# Shaping a nanobody against a head-tail adaptor protein

The target is a head-tail adaptor protein from Streptomycetaceae.

Target sequence: MALFNDQIEIHRAPLVTDDYGKHRDWDNATVVWSGRGAGVPYRRTEKPDEATRETSVRRATCYLPGDVAVDSADRILFQGRAWSPEGDAWKWKLGSRQYTMLNVRTVTK

Starting nanobody, numbered sequentially: QLQLVESGGGLVQAGGSMRLSCAASRNIEVYGLGWHRQAPGKQRELVAKILLDLTEYADSVKGRFTISRDNTKNTVYLQMNSLKVEDTAVYYCAADDFGSKASYWGQGTQVTVSS

Here is the predicted structure of the unmutated complex.
């Protein structure tokens, strides 16, 4: 399927506790989901009255087949970039098939 | 915010064809899109949905109706063939914006199929 032709990985760092509290250990991150999906970049054509000033930040919507669990601290890798979830995932059915939709933005750190 | 305007409805003889259009006020490529209909005295029902290139139809319209879209025109279509009197309804275009978790609806267009 042409539109579902992006190779997407979801990476998750374990939550560890040390003297400063809880942190994500990216040195020991694992791939918790991998598959073909769709990453569709956000296009802004709206009037500027409520437009964000974060124009250097890229945004996209990911379409993942199935009921995919996504943690807000996960990193989504596709189209040669790392992305962070922006908001909660939306589960959307198309007949008997289910999709997980997820808005993402580029990792700025 | 997102505005949807349906057009293309009217009177048609049973067995005939008609194409509905739904013009959106902005790019709709990433939205979950669909057509619904409501006959007099009945509840609104799903007719067709489209997500990217994937489609799904109500059993009552499979093989007769086709949902499609033209992202360059921000338009969703419903091609209706082999129309039956039972297809008489107001047809509504709908869009689900997954980012805002909001659903948008058009005002509807009347389709009347005469025997």
């Amino acid at each position: 399927m042409a539109l579902f032709n992006d190779q997407i990985e979801i990476h998750r760092a374990p939550l560890v506790t040390d003297d400063y509290g809880k942190h994500r250990d990216w040195d020991n991150a694992t791939v918790v989901w991998s598959g073909r999906g769709a990453g569709v970049p956000y296009r802004r054509t709206e009037k500027p009255d409520e437009a964000t000033r974060e124009t250097s930040v890229r945004r996209a919507t990911c379409y993942l087949p199935g009921d995919v669990a996504v943690d807000s601290a996960d990193r989504i890798l596709f189209q040669g970039r790392a992305w962070s979830p922006e908001g909660d995932a939306w589960k959307w059915k198309l007949g008997s098939r289910q999709y997980t939709m997820l808005n993402v933005r580029t990792v700025t750190k | 915010q997102l505005q949807l305007v349906e057009s293309g409805g009217g009177l048609v003889q049973a067995g005939g064809s008609m194409r509905l259009s739904c013009a959106a006020s902005r790019n709709i490529e990433v939205y979950g899109l669909g057509w619904h209909r409501q006959a007099p005295g009945k509840q609104r029902e799903l007719v067709a949905k489209i997500l990217l290139d994937l489609t799904e139809y109500a059993d009552s319209v499979k093989g007769r109706f086709t949902i499609s879209r033209d992202n360059t025109k921000n338009t969703v279509y419903l091609q209706m063939n082999s129309l039956k009197v039972e297809d008489t309804a107001v047809y509504y275009c709908a869009a689900d914006d997954f980012g805002s978790k909001a659903s948008y609806w058009g005002q509807g267009t009347q389709v009347t199929v005469s025997s």

All structures and effects on binding described here come from computation, with none measured in an experiment.

## Across the three binding loops

Problem: What happens when the binder takes E56S in CDR2 and A102P in CDR3?

Solution: The pair is predicted to be harmful. E56 lies against target L94 and G95, while A102 grazes target W90. The variant cannot be placed reliably. Serine offers less surface and proline restricts the backbone, so either could be responsible.

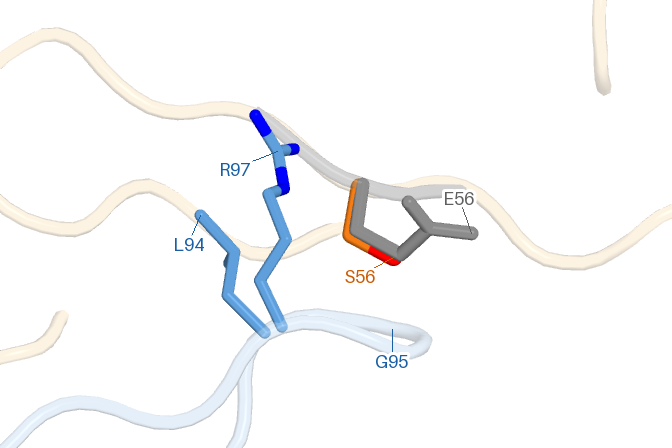
E56S near target L94, G95 and R97, with the variant overlaid on the earlier pose (old side chain gray, new orange, target residues blue). Each close-up shows one of several predicted models, with close polar atoms joined by dashes; the text goes by what most predictions agree on, which may be fewer bonds.

Problem: How does the binder fare with V30T in CDR1 and L51F in CDR2?

Solution: Predicted affinity is lower. V30 touches target V40, and L51 nestles among target Y63, W92, Y99 and M101. No dependable pose emerges. Threonine may be too polar, or phenylalanine too bulky.

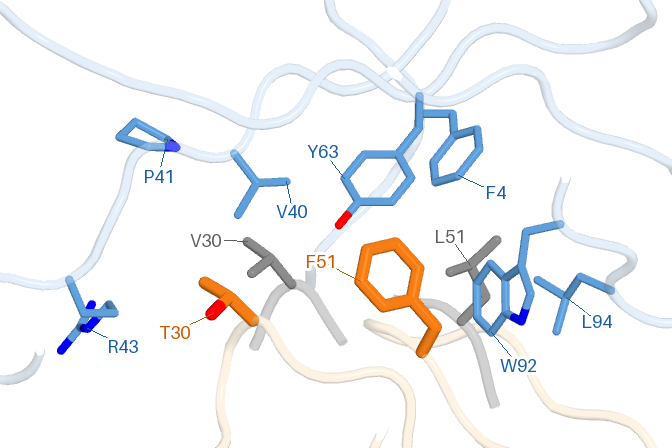
V30T and L51F, with target residues including V40, Y63 and W92.

Problem: What if two acids become hydrophobic, through E29M in CDR1 and D96F in CDR3?

Solution: This is a poorer predicted binder. E29 has no steady partner, but D96 hydrogen-bonds to target W92. The new arrangement is uncertain, though phenylalanine's inability to make that bond is a plausible cost.

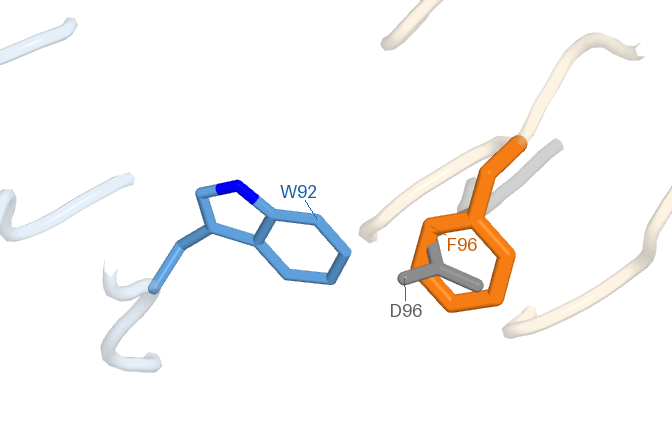
D96F beside target W92.

Problem: What do D97Y and G99T do to CDR3?

Solution: The variant is predicted to bind worse. D97 only brushes target W90, as G99 does target N103. Both replacements are larger and might disturb the loop, but there is no trustworthy pose to confirm it.

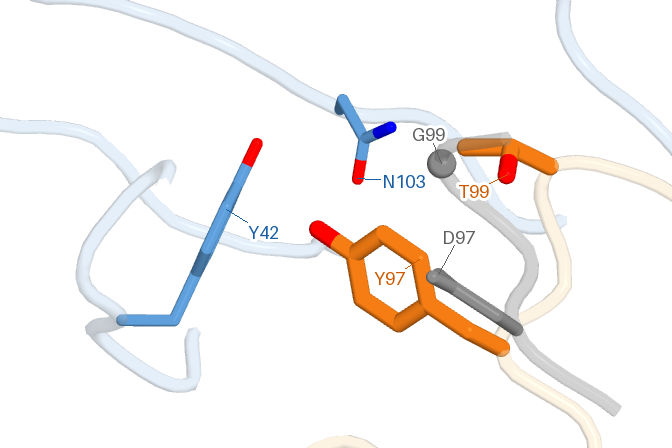
D97Y and G99T, with target Y42 and N103.

Problem: D96E keeps the charge and adds one carbon. Does that matter?

Solution: It is predicted to be harmful. The binder's placement becomes uncertain, and with it the hydrogen bond to target W92. Since this mutation comes alone, it suggests that aspartate's reach matters as well as its chemistry.

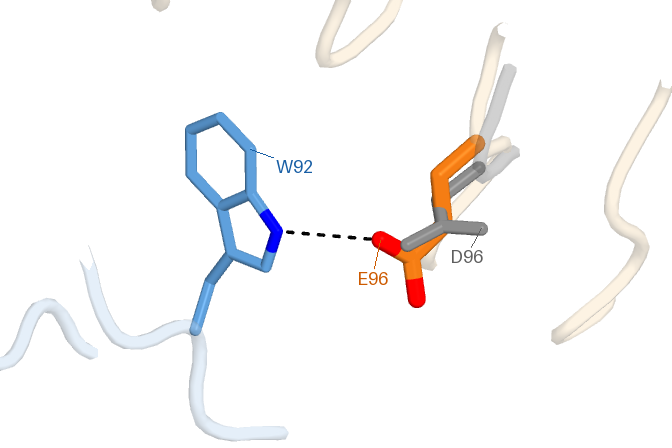
D96E next to target W92.

## CDR1 and CDR2

Problem: What follows from R26H in CDR1?

Solution: It is predicted to be harmless, and the starting design remains the current lead. R26 forms a salt bridge with target E46, which histidine scarcely reaches. Elsewhere, D53 meets target M1 and E56 bonds to the backbone of target G95, while T55 loses its backbone bond to target R97. The salt bridge seems dispensable, or these shifts compensate.

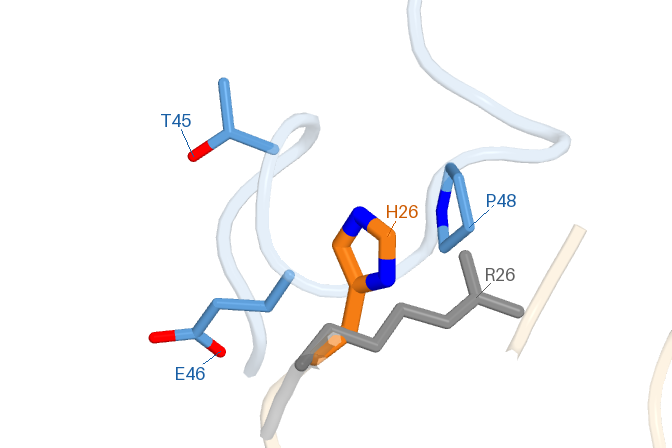
R26H near target T45, E46 and P48.

Problem: Suppose E29I removes an acid from CDR1 while T55E adds one to CDR2. What then?

Solution: Predicted affinity is lower. E29 lacks a lasting contact, and T55 bonds to target R97 through its backbone, which glutamate could also do. With the new pose unresolved, the contacts do not explain the loss.

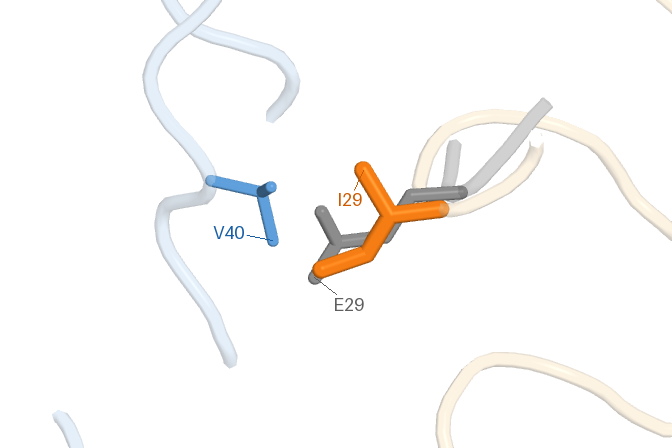
E29I with target V40.

Problem: How does E56D in CDR2 perform alongside A102P in CDR3?

Solution: This combination is predicted to bind worse. The model cannot say whether position 56 still meets target L94 and G95. Proline is shared with the first step, making it a suspect, although neither step isolates it.

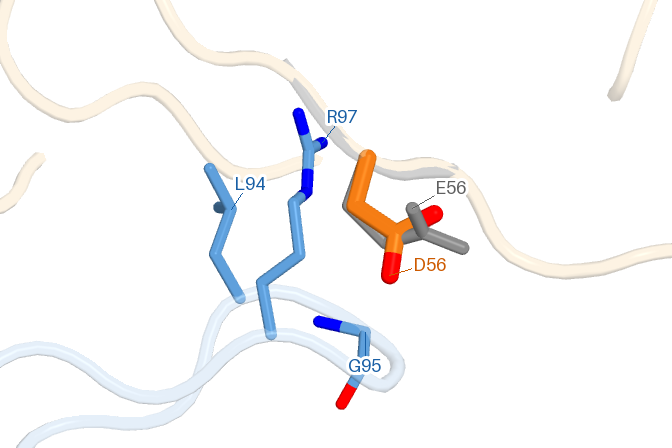
E56D near target L94, G95 and R97, with the variant overlaid on the earlier pose.

Problem: What is the effect of D53I in CDR2?

Solution: The result is a poorer predicted binder. D53 rests on target L3, seemingly a good neighbor for isoleucine, yet the variant has no convincing pose. Perhaps a branched hydrophobic residue fits this loop's shape less well.

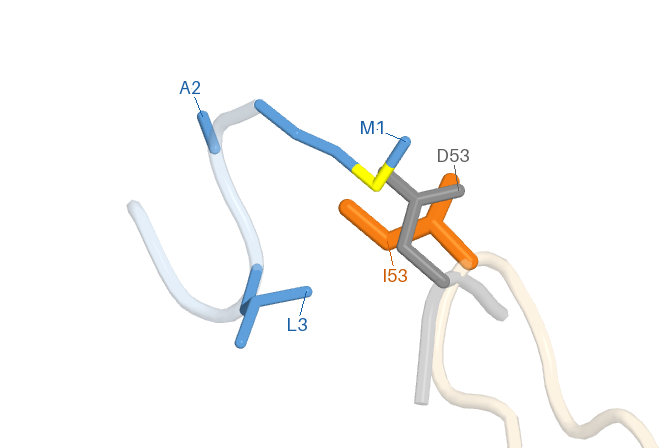
D53I beside target M1, A2 and L3.

Problem: What does E56D do by itself?

Solution: It is predicted to be helpful, and this variant becomes the current lead. Aspartate keeps the contacts with target L94 and G95 and adds a hydrogen bond to the G95 backbone, although binder F98 loses touch with target Y63. The shorter side chain may fit this spot more neatly. The result also points to A102P as the liability when the two are combined.

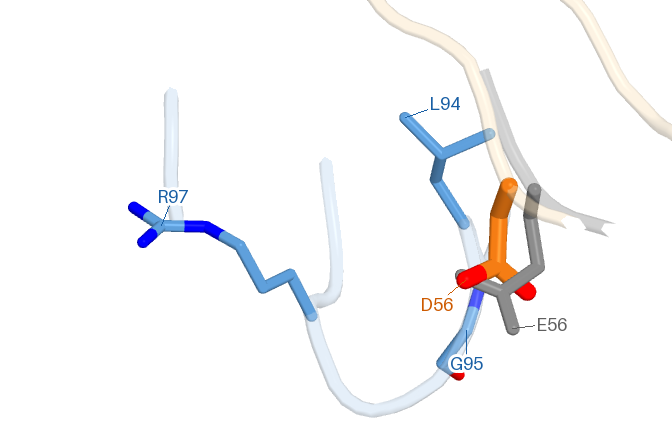
E56D with target L94, G95 and R97.

Problem: Where do two methionines, Y31M in CDR1 and L52M in CDR2, take the design?

Solution: Predicted affinity is far higher, and both enter the current lead. Y31 skims target Y63, whereas M31 has no steady contact. Position 52 keeps target F4 and Y63 while trading A2 and V40 for M1. Binder F98 regains target Y63, and G99 gains a backbone hydrogen bond to target N103. Flexible methionine may mold to the hydrophobic patch at the target's N-terminus, or removing tyrosine may let the loops settle. The credit belongs to the pair.

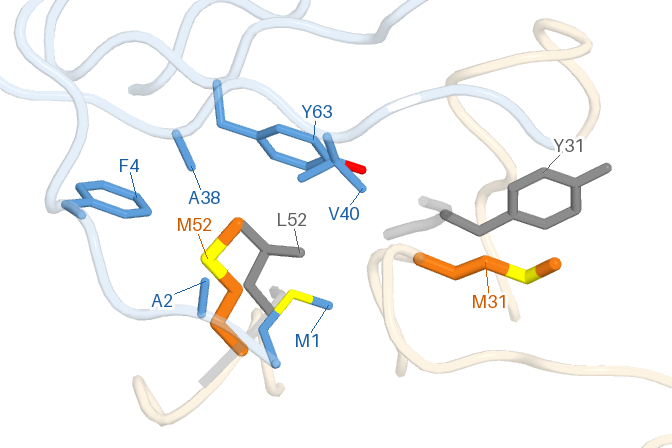
Y31M and L52M, with target residues including M1, F4 and Y63.

Problem: What comes of enlarging one residue with V30I and trimming another with D53A?

Solution: The variant is predicted to bind far worse. I30 meets target Y42, giving up valine's contact with target V40 and its backbone bond to target Y63. A53 sits more firmly on target L3 than aspartate does. Some packing appears elsewhere, but G99 loses its bond to target N103. Extra bulk at position 30 may pull the backbone out of register, though D53A could contribute.

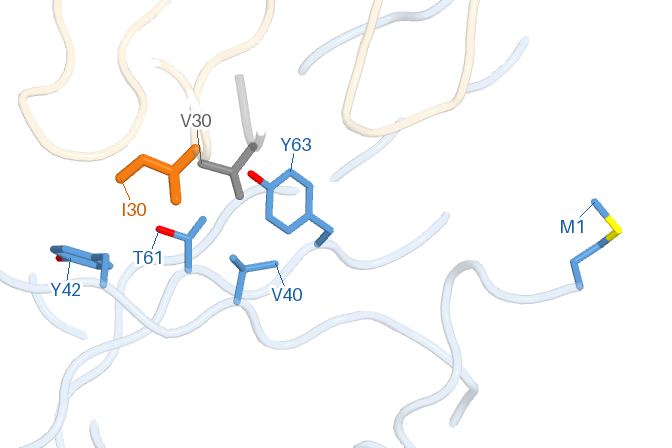
V30I among target residues including V40, Y42 and Y63.

## CDR2 and its neighbors on the target's strands

Problem: How do D56N in CDR2 and G99A in CDR3 compare with the current lead?

Solution: They make a better predicted binder, and both are carried forward. N56 stays against target L94 and G95 but drops the hydrogen bond. A99 keeps the backbone bond to target N103 and adds packing against target Y42. Its methyl group may fill a small gap, but the two effects cannot be separated.

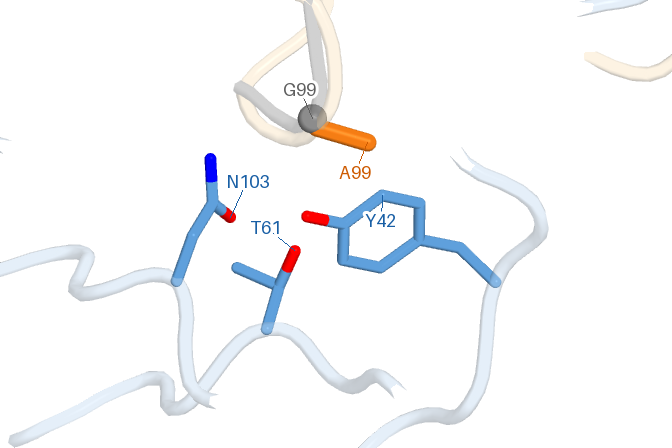
G99A near target Y42, T61 and N103.

Problem: What happens when CDR2 receives K49M and L54M?

Solution: Predicted affinity is much lower. K49 lies against target W92 and L94 and hydrogen-bonds to the backbone of target K93. M49 lacks that bond and meets target Y63, W92 and M101, while M54 adds target W92 and Y99 to leucine's L94 contact. The pose shifts, and binder L51 loses target M101. Lysine's directional bond may hold an alignment that hydrophobic contact alone cannot.

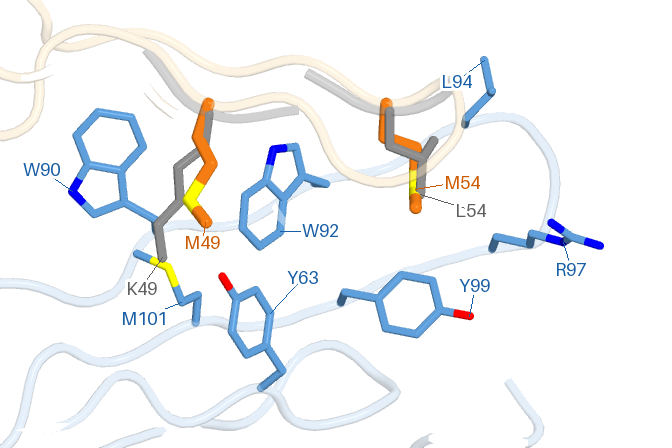
K49M and L54M near target Y63, W92, L94 and Y99, with the old binder overlaid on the new pose.

Problem: How does CDR2 respond to L54W alone?

Solution: This mutation is predicted to be harmful. Leucine contacts target L94, whereas tryptophan lies against target F4 instead. The large ring probably cannot occupy leucine's place.

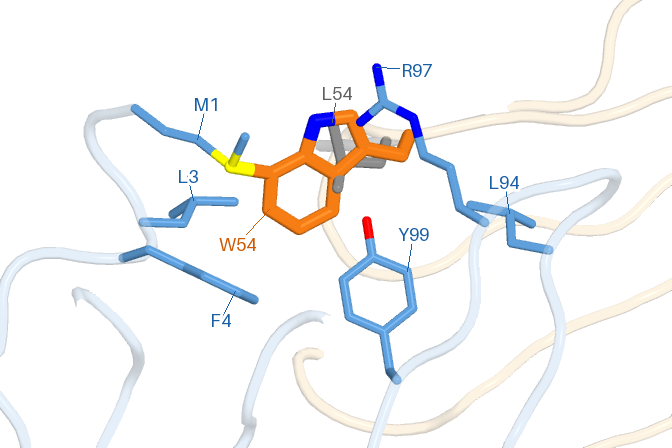
L54W with target residues including F4, L94 and Y99.

Problem: What about V30T in CDR1 together with M52L, which restores the starting residue in CDR2?

Solution: The variant is predicted to bind worse. T30 preserves both the contact with target V40 and the backbone bond to target Y63. M52 reaches target M1, L3 and Y63, but L52 only grazes target F4 and A38. Although binder L54 picks up target Y99, lost packing at position 52 seems the likelier cause, with threonine's polarity not excluded.

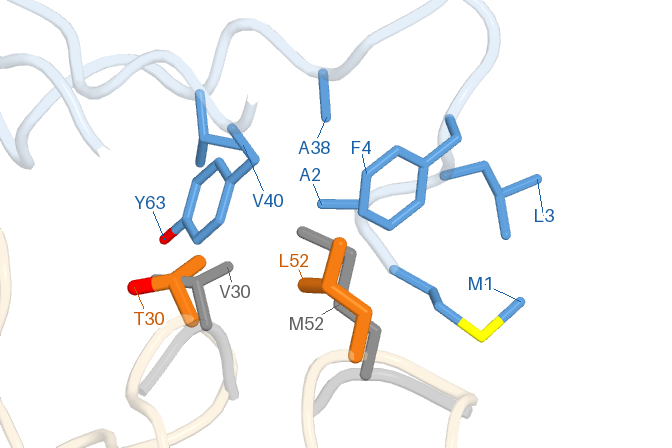
V30T and M52L, with target residues including M1, L3, V40 and Y63.

## What this target wants from a binder

The best design carries Y31M, L52M, E56N and G99A, and is predicted to bind far better than the start.

Final sequence: QLQLVESGGGLVQAGGSMRLSCAASRNIEVMGLGWHRQAPGKQRELVAKILMDLTNYADSVKGRFTISRDNTKNTVYLQMNSLKVEDTAVYYCAADDFASKASYWGQGTQVTVSS

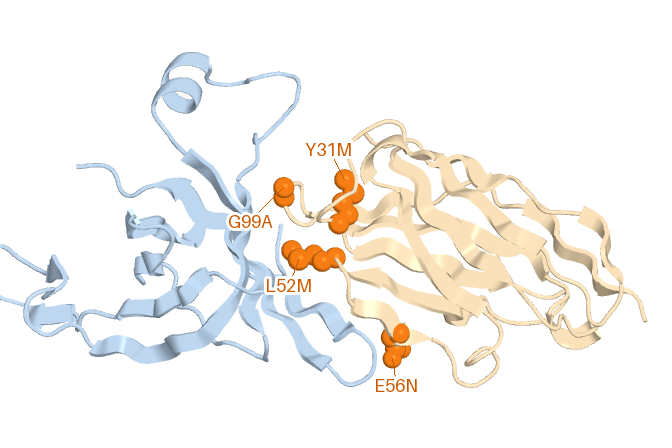
The whole final complex, with the target pale blue, the binder pale orange and side chains that differ from the start as orange spheres.

The predictions favor a hydrophobic center, with binder L51 and F98 covering target Y63, W92 and M101. Around it, they favor flexible methionine at 52 against the target's N-terminus, selected together with M31, and modest side chains elsewhere: valine at 30, leucine at 54, a short polar residue at 56 and alanine at 99.

Hydrogen bonds appear to align this packing. Binder K49 bonds to the backbone of target K93, D96 to target W92, and K101 to the backbone of target D88. The binder's own backbone reaches target Y63 from position 30 and target N103 from 98 and 99.

The predictions disfavor glutamate at 96, isoleucine at 53, tryptophan at 54 and, by inference, proline at 102. On the less direct evidence of paired mutations, they also argue against adding bulk at 30 or 51 and against giving up the lysine at 49.